Q: What is the target?

A: It is a nucleotidyltransferase domain-containing protein from an Acidobacteriota bacterium, and the sequence may cover just one domain. The binder is a nanobody. No assay stands behind any of this, as both the structures and the effects on binding are a model's predictions.

Q: Here is the target sequence: MPSPAPNGSSPSLAVKSNNQAAVERAVRGWARQVGDRHPEVRRIVWFGSRVHGIPAPGSDVDLCLVLAHSDKPFRERIGDYLPFGFPVGLDLFPYTLGELDRLRLEHPSWHRALTSGVDLMPLADDARG

And here is the starting nanobody: QVQLVESGGGLVQAEGSLRLSCLVSGDISSDYLMGWYRQAPGKQREFVARIVAEWLINYADSVRGRFTISKDNSKKTLYLQMGSLQPEDTAVYYCRLKGFGSYWGQGTQVTVSS

In silico complex, binder last:
Amino acid sequence: MPSPAPNGSSPSLAVKSNNQAAVERAVRGWARQVGDRHPEVRRIVWFGSRVHGIPAPGSDVDLCLVLAHSDKPFRERIGDYLPFGFPVGLDLFPYTLGELDRLRLEHPSWHRALTSGVDLMPLADDARG
Amino acid sequence: QVQLVESGGGLVQAEGSLRLSCLVSGDISSDYLMGWYRQAPGKQREFVARIVAEWLINYADSVRGRFTISKDNSKKTLYLQMGSLQPEDTAVYYCRLKGFGSYWGQGTQVTVSS
């Protein structure tokens, strides 16, 4: 479910600058919960316009989750990682290591976008690759 | 410079079919995630389908089994084959290409009459 909640029911008139702090808190809180609940998650990369560019207000948060393995087809994984309530839309990309290797070879532009960003797991400096 | 142009929309009766196309023009590879989104009047834009490769396709639950996304990289064209159309599928359909940033098309109207 990549689409956010409707934008018209109660607009708190969120100003773009203060949305950034709330969005970052939500993203980092989510990453902590996912890391605690899901040992298969090896890495979480925040990418896309909020990291690589100048985001418009309400821009999606784009998140690549690197999974050691998964017993589920790709389409069935996303629900396992969705937060309850999030201030902006989320695009989740829960790829296994094998799928990322295949993407690196077959779709290098997308692979580069997915893996070029901010590492959100607290163990990024603990010899993760 | 980079443009996404949708086509193929129109008026169709319930249970009918349409095929949408999205042509990518400009100096950008189509070797990224591409997808279709839609927006009905008064509603938020919602995800429909996305594709990187034939082994990495996602559909919204509301369209799975009825819609088929595909991509022809040699023609830099994204397709959405829509079958078993229902009035709730009425919306403007947008093409999206996502890489380091996002590119959106202008949209094409699909109207499904009962």
């Amino acid at each position: 479910m990549p689409s956010p909640a409707p934008n018209g029911s109660s607009p708190s008139l969120a100003v773009k600058s203060n949305n950034q702090a709330a969005v970052e808190r939500a993203v980092r809180g989510w990453a902590r919960q996912v890391g605690d609940r899901h040992p298969e998650v090896r890495r979480i990369v925040w990418f896309g316009s909020r990291v690589h560019g100048i985001p418009a207000p309400g821009s999606d948060v784009d998140l690549c989750l690197v999974l050691a393995h998964s017993d589920k087809p790709f389409r069935e994984r996303i629900g396992d990682y969705l937060p309850f309530g999030f201030p902006v839309g989320l695009d989740l990309f829960p790829y296994t290591l094998g799928e990322l290797d295949r993407l690196r070879l077959e779709h290098p532009s997308w692979h580069r976008a997915l893996t070029s960003g901010v590492d959100l797991m607290p163990l990024a400096d603990d010899a993760r690759g | 410079q980079v443009q996404l142009v949708e086509s193929g929309g129109g008026l169709v009766q319930a249970e009918g079919s349409l095929r949408l196309s999205c042509l990518v023009s400009g100096d950008i590879s189509s070797d990224y995630l591409m997808g279709w989104y839609r927006q009905a009047p008064g509603k938020q834009r919602e995800f429909v389908a996305r594709i990187v490769a034939e082994w990495l396709i996602n559909y919204a639950d509301s369209v799975r089994g009825r819609f088929t996304i595909s991509k022809d990289n040699s023609k830099k064209t994204l397709y959405l084959q829509m079958g078993s159309l229902q009035p709730e599928d009425t919306a403007v359909y947008y093409c999206r290409l996502k890489g380091f940033g996002s590119y959106w098309g202008q949209g094409t109207q699909v109207t499904v009459s009962s």

What does the site look like?

A: The target's helices contribute Phe74, Arg75 and a stretch including Leu103, Ser109, Trp110 and Ala113. Its strands supply the acidic Asp62 and Asp91 and the aromatic Phe93 and Tyr95, while Gly48 and His107 lie in loops. Numbering is sequential along each chain, rather than by an antibody scheme. Changes are always in the binder, and each mutant is built on and compared with the working design, the best so far.

Q: What happens with Gly99 to Asp? This CDR3 glycine just brushes the target's Phe47, Trp110 and Ala113.

A: The mutant is predicted to bind far worse, with no reliable pose. A charged side chain probably fits poorly in such close, nonpolar surroundings.

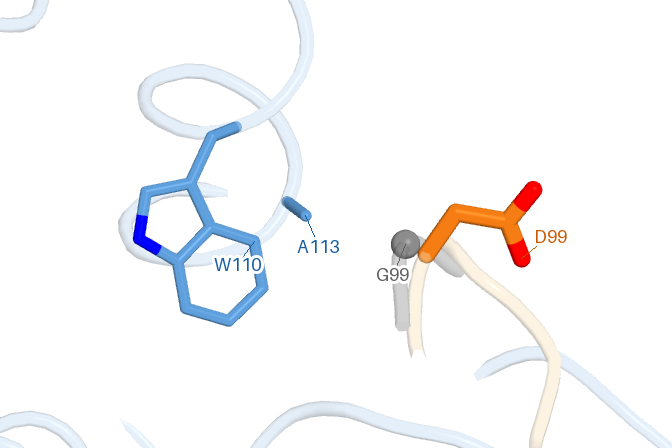
Gly99 to Asp beside the target's Trp110 and Ala113, with the old residue gray, the new one orange and target residues blue. Throughout, dashed lines are the polar contacts of just the one model drawn; a bond that most other predictions lack is treated as absent in the text.

Q: In CDR2, Leu56 rests on the target's Phe74, Tyr95 and Leu103, and Asn58 on Phe74. What about Leu56 to Phe with Asn58 to Ser?

A: Predicted affinity is much lower, and the model cannot place the binder with confidence. A ring may crowd the space that leucine fills, though the serine could also be responsible.

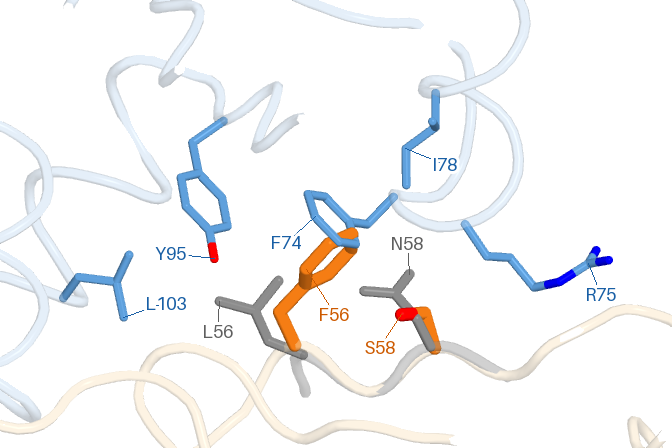
Leu56 to Phe and Asn58 to Ser, overlaid on the earlier pose near the target's Phe74, Tyr95 and Leu103.

Q: And Tyr32 to Asp with Phe100 to Gly? Tyr32, in CDR1, lies against the target's Ser109 and Trp110, and Phe100, in CDR3, against its His52, Arg112 and Ala113.

A: This pair comes out far behind in the prediction, without a dependable pose. Removing both rings presumably costs too much packing surface.

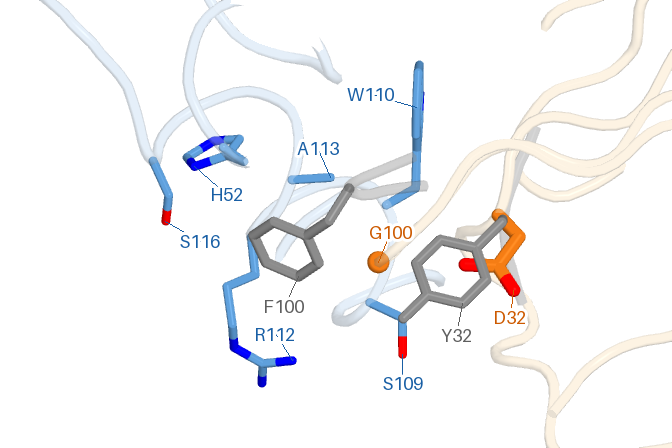
Tyr32 to Asp and Phe100 to Gly, overlaid on the earlier pose near the target's His52, Trp110 and Ala113.

Q: Asp31 in CDR1 hydrogen-bonds to the target's His107 and to the backbone of Ser109 and Trp110. How does Asp31 to Gln fare alongside Phe100 to Ser?

A: By the model, it is much less likely to bind, and no clear pose emerges. The longer glutamine may misalign those bonds, while serine offers little of the ring's nonpolar surface.

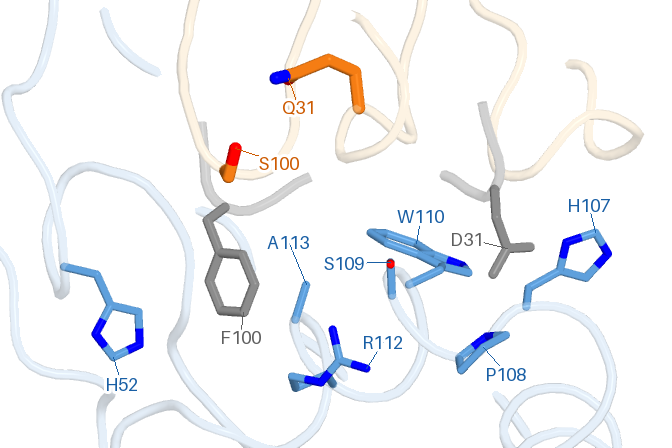
Asp31 to Gln and Phe100 to Ser near the target's His52, His107, Ser109 and Trp110.

Q: At the same positions, what about Asp31 to His with Phe100 to Met?

A: This mutant is predicted to bind far more weakly, and its placement is uncertain. Methionine stays hydrophobic, so disturbing Asp31's bonds is a plausible cause, but neither change is tested alone.

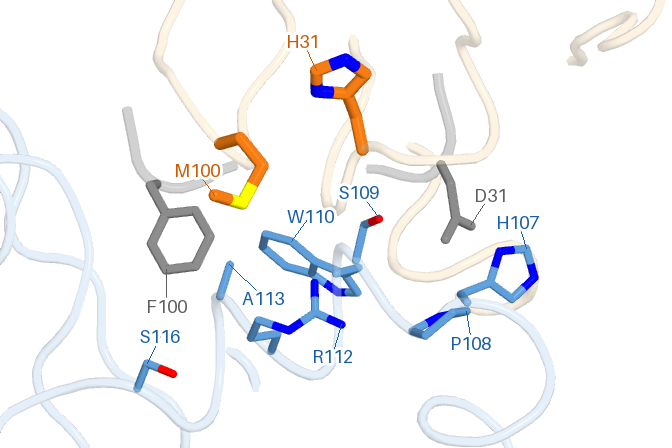
Asp31 to His and Phe100 to Met, overlaid on the earlier pose near the target's His107, Ser109 and Ala113.

Q: Arg50 in CDR2 forms a salt bridge with the target's Asp91. What comes of Arg50 to Ser together with Phe100 to Leu?

A: The mutant is predicted to bind better and becomes the working design. Ser50 has no lasting contact. Leu100 nestles against the target's Gly48, His52 and Ala113, and its backbone hydrogen-bonds to that of Ser49.

Elsewhere, the binder's Asp31 gains a hydrogen bond to Ser109 but loses those to His107 and Trp110. Its Asn58 reaches Arg75, and its Arg96 lets go of Asp60. The smaller leucine may let CDR3 settle closer, although the credit cannot be divided between the changes.

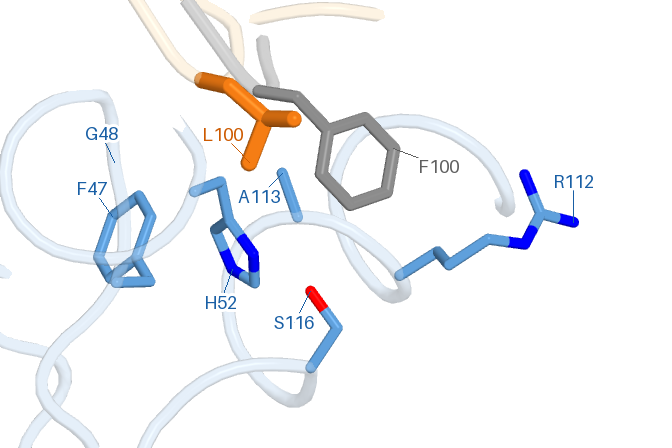
Phe100 to Leu among the target's Gly48, His52 and Ala113.

Q: Next is Tyr32 to Pro with Asn58 to Lys. Tyr32 still meets the target's Ser109 and Trp110, while Asn58 touches Phe74 and Arg75 and hydrogen-bonds to the latter's backbone.

A: Predicted affinity is far lower, with no trustworthy pose. Proline removes the aromatic ring and may distort CDR1, and lysine could be repelled by the target's Arg75.

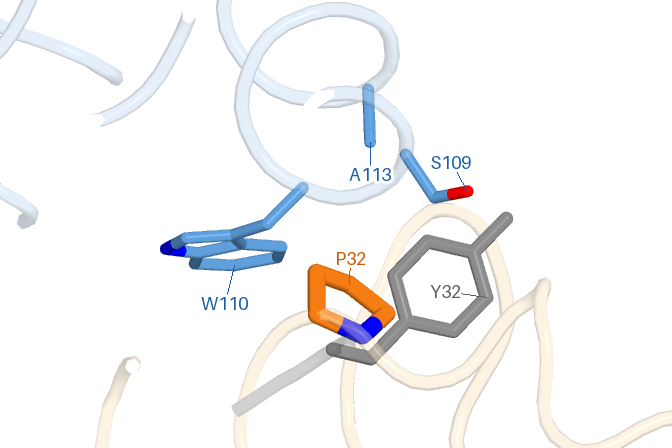
Tyr32 to Pro, overlaid on the earlier pose near the target's Ser109 and Trp110.

Q: Arg96 in CDR3 pairs with the target's Asp91, and Gly99 grazes its Phe47, Trp110 and Ala113. What about Arg96 to Met with Gly99 to Val?

A: It comes out far behind in the prediction. Neither new residue keeps a steady contact, and a salt bridge from the binder's Lys98 to Asp91 does not make up the difference. The lost charge may matter, as may a side chain in glycine's narrow space.

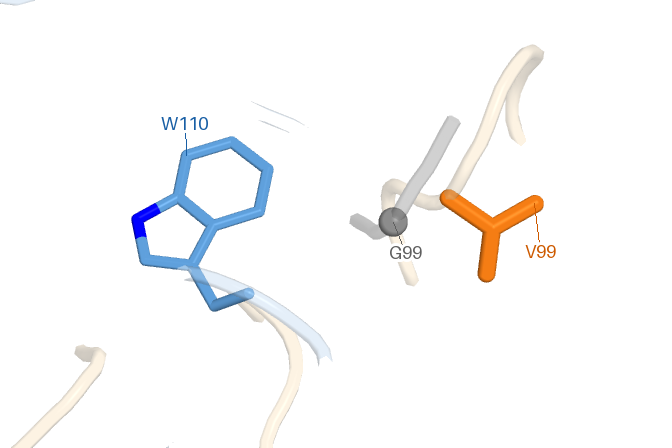
Gly99 to Val beside the target's Trp110.

Q: How does Leu56 to Tyr do alone, where leucine sits against the target's Phe74, Tyr95 and Leu103?

A: It is predicted to bind much worse, and the model finds no convincing pose. Together with the phenylalanine mutant, this suggests that an aromatic ring is too large or the wrong shape here.

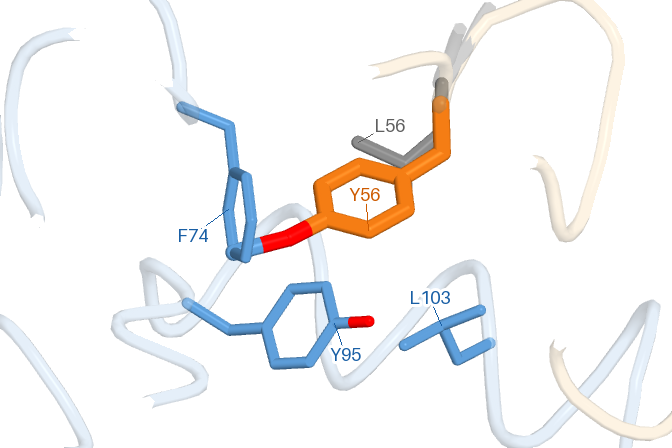
Leu56 to Tyr near the target's Phe74, Tyr95 and Leu103.

Q: The binder's Val52, in CDR2, touches the target's His107 and Trp110. What does Val52 to His do?

A: This mutant is predicted to bind more tightly and is carried forward as the working design. The new histidine lies against the target's Phe74 and Tyr95 and hydrogen-bonds to Tyr95. The binder's Asp31 also gains a backbone hydrogen bond with His107. Histidine probably suits this spot because its ring can both pack against aromatics and pair with a tyrosine hydroxyl, which valine's side chain cannot.

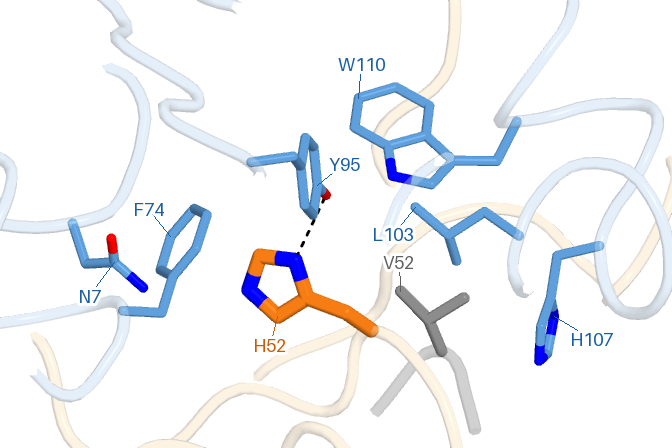
Val52 to His among the target's Phe74, Tyr95, His107 and Trp110.

Q: Leu56 now contacts the target's Phe74 and Tyr95, and Gly99 still skims Phe47, Trp110 and Ala113. What about Leu56 to Arg with Gly99 to Asn?

A: The model rates it far less likely to bind and leaves the pose unresolved. Arginine brings length and charge to a hydrophobic patch, and asparagine may crowd position 99. Either could be enough.

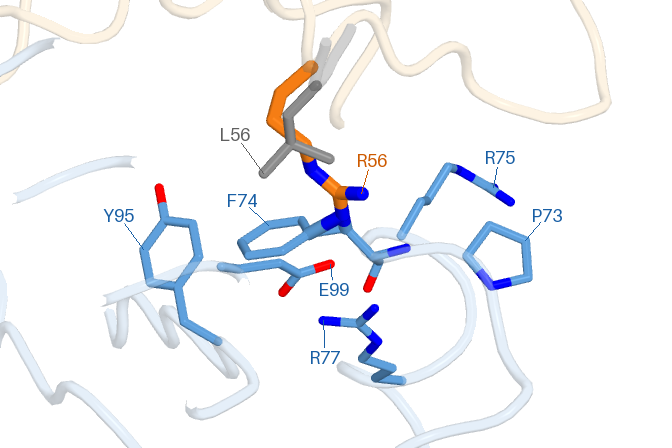
Leu56 to Arg near the target's Phe74, Arg75 and Tyr95.

Q: And Tyr32 to Arg with Leu56 to Val, replacing the residues on the target's Ser109 and Trp110 and on its Phe74 and Tyr95, respectively?

A: Predicted affinity is much lower, with no secure placement. Valine may be too short to fill leucine's space, and arginine may be a poor substitute for the tyrosine ring.

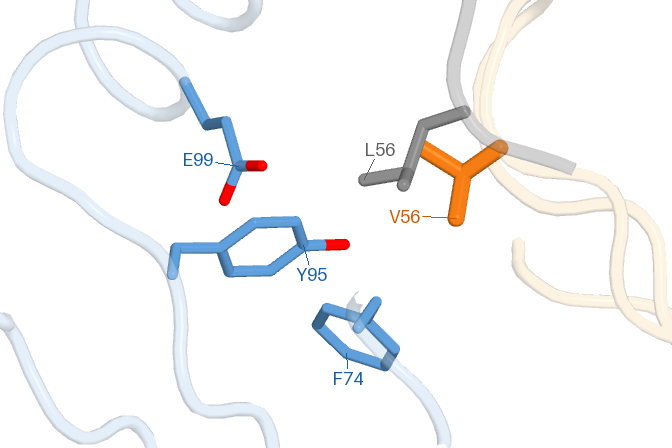
Leu56 to Val near the target's Phe74 and Tyr95.

Q: What about Tyr32 to Asn with Asn58 to Lys? Tyr32 has the same partners, and Asn58 now leans on the target's Arg75.

A: The mutant is predicted to bind far more weakly, and it docks differently. Asn32 touches and hydrogen-bonds to the target's Trp110, while Lys58 bonds to the backbone of Leu90. Losing the ring or placing a positive charge by Arg75 may unsettle the earlier pose, and the new bonds apparently do not compensate.

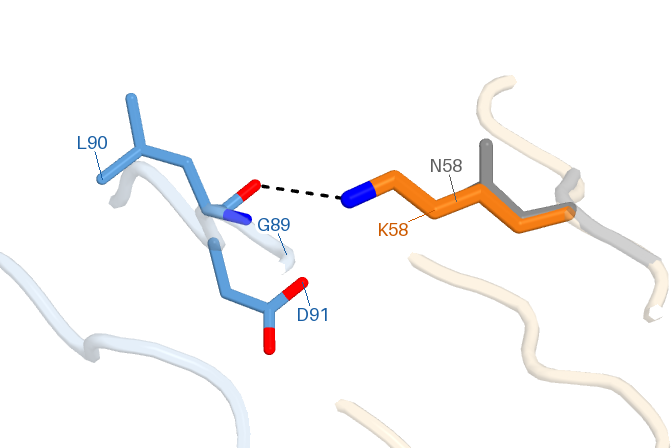
Asn58 to Lys near the target's Gly89, Leu90 and Asp91, with the earlier binder overlaid on the mutant's pose.

Q: Asp31 hydrogen-bonds with the target's His107 and Ser109, and the binder's His52 packs between Phe74 and Tyr95, bonding to the latter. How do Asp31 to Asn and His52 to Phe fare together?

A: They come out far behind in the prediction, with no reliable pose. Both roughly preserve shape, but phenylalanine cannot make the hydrogen bond to Tyr95, and asparagine lacks aspartate's charge. Polar detail probably matters at one or both positions.

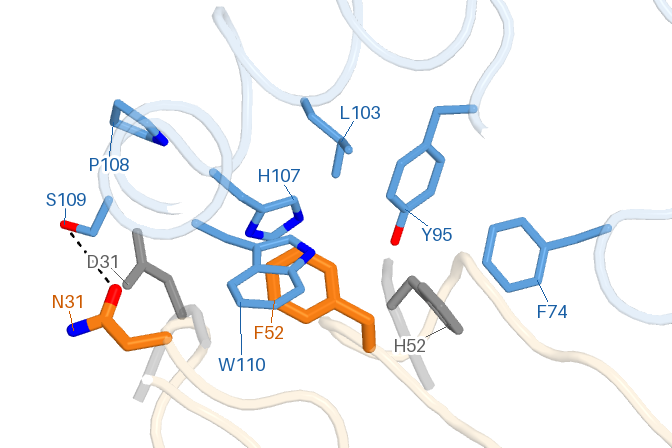
Asp31 to Asn and His52 to Phe near the target's Phe74, Tyr95, His107 and Ser109.

Q: Ser102 in CDR3 has no steady contact with the target. What happens with Ser102 to Arg?

A: It is predicted to bind much worse, and the model cannot settle on a pose. The contacts do not explain why.

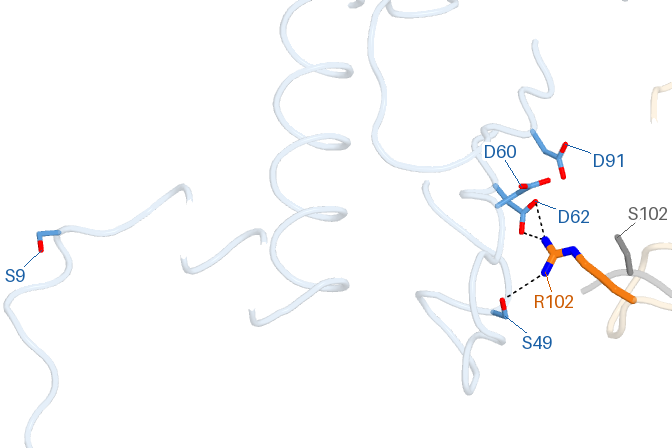
Ser102 to Arg, shown with the target's Asp60, Asp62 and Asp91.

Q: Ser29 in CDR1 only grazes the target's Ser109. What about Ser29 to Gly?

A: Predicted affinity is far lower. Gly29 makes no lasting contact, and the binder's Asp31 loses its backbone hydrogen bond with His107. Glycine may loosen the loop that holds Asp31 in position.

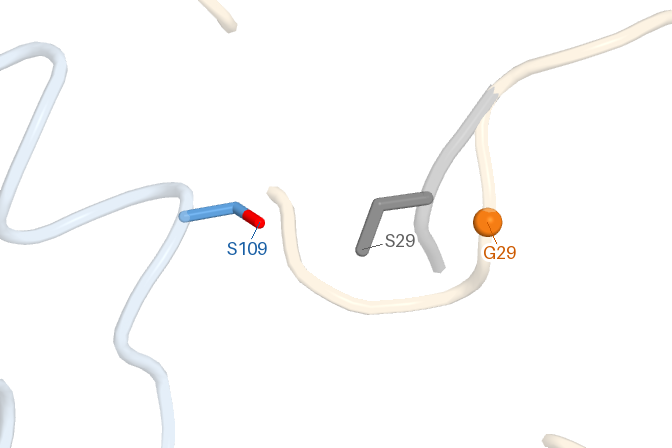
Ser29 to Gly near the target's Ser109.

Q: And Ser29 to Ile with Tyr59 to Leu? Tyr59, in CDR2, lightly touches the target's Arg75.

A: Predicted binding is about the same, so the working design stays. Neither new residue keeps a contact, while the binder's Arg64 comes to rest on Arg75. Serine itself seems dispensable at position 29, which fits the idea that glycine's flexibility is the problem.

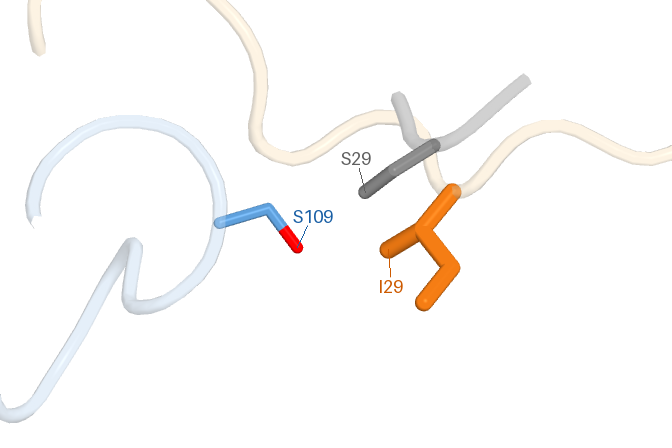
Ser29 to Ile near the target's Ser109.

Q: What does Tyr32 to Glu do alone, where the ring lies against the target's Ser109 and Trp110?

A: By the model, this mutant is far less likely to bind, and its pose is uncertain. As a single change, it gives the clearest sign that Tyr32 matters. A flexible, charged side chain probably cannot replace its packing on the tryptophan.

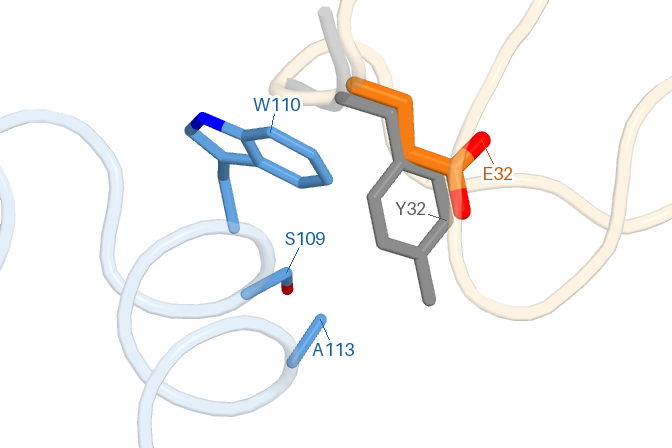
Tyr32 to Glu near the target's Ser109, Trp110 and Ala113.

Q: Which design is best overall?

A: It is the one carrying Arg50 to Ser, Val52 to His and Phe100 to Leu. It is predicted to bind far better than the starting nanobody, with a confidently modelled interface.

Its sequence is: QVQLVESGGGLVQAEGSLRLSCLVSGDISSDYLMGWYRQAPGKQREFVASIHAEWLINYADSVRGRFTISKDNSKKTLYLQMGSLQPEDTAVYYCRLKGLGSYWGQGTQVTVSS

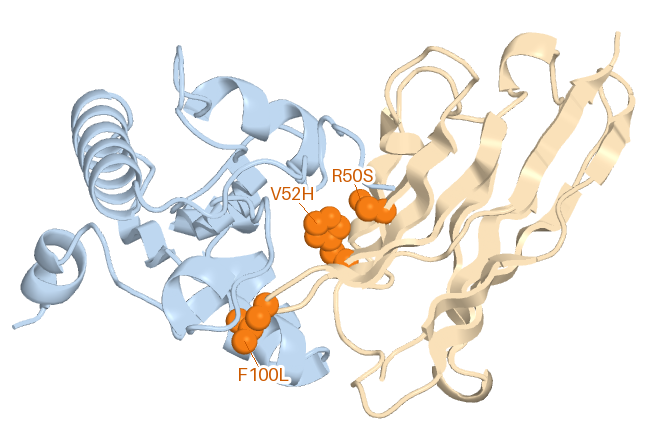
The final complex, with the target pale blue, the binder pale orange and the side chains that differ from the start as orange spheres.

Q: What does this target want from a binder?

A: The predictions favor close packing on its aromatic residues, supported by well-placed polar bonds. In CDR1, that means Tyr32 and Leu33 against the target's Trp110, with Asp31 bonding to His107 and Ser109. In CDR2, they favor a hydrogen-bonding ring, His52, and a medium-sized aliphatic residue, Leu56, against the target's Phe74 and Tyr95. The binder's Trp55 adds packing on Glu99, Arg102 and Leu103 and a bond to Glu106, though it is never varied.

In CDR3, the best design sets the positive Arg96 and Lys98 against the target's Asp91 and Asp62, keeps Gly99 small, and tucks Leu100 beside the target's Gly48, His52 and Ala113. Arg50's salt bridge appears unnecessary, at least alongside Leu100.

The predictions argue against glutamate at binder position 32, tyrosine at 56, aspartate at 99, glycine at 29 and arginine at 102. Other replacements at 31, 32, 56 and 99, and lysine at 58, also fare poorly in the model, but only in pairs, so their individual effects remain uncertain.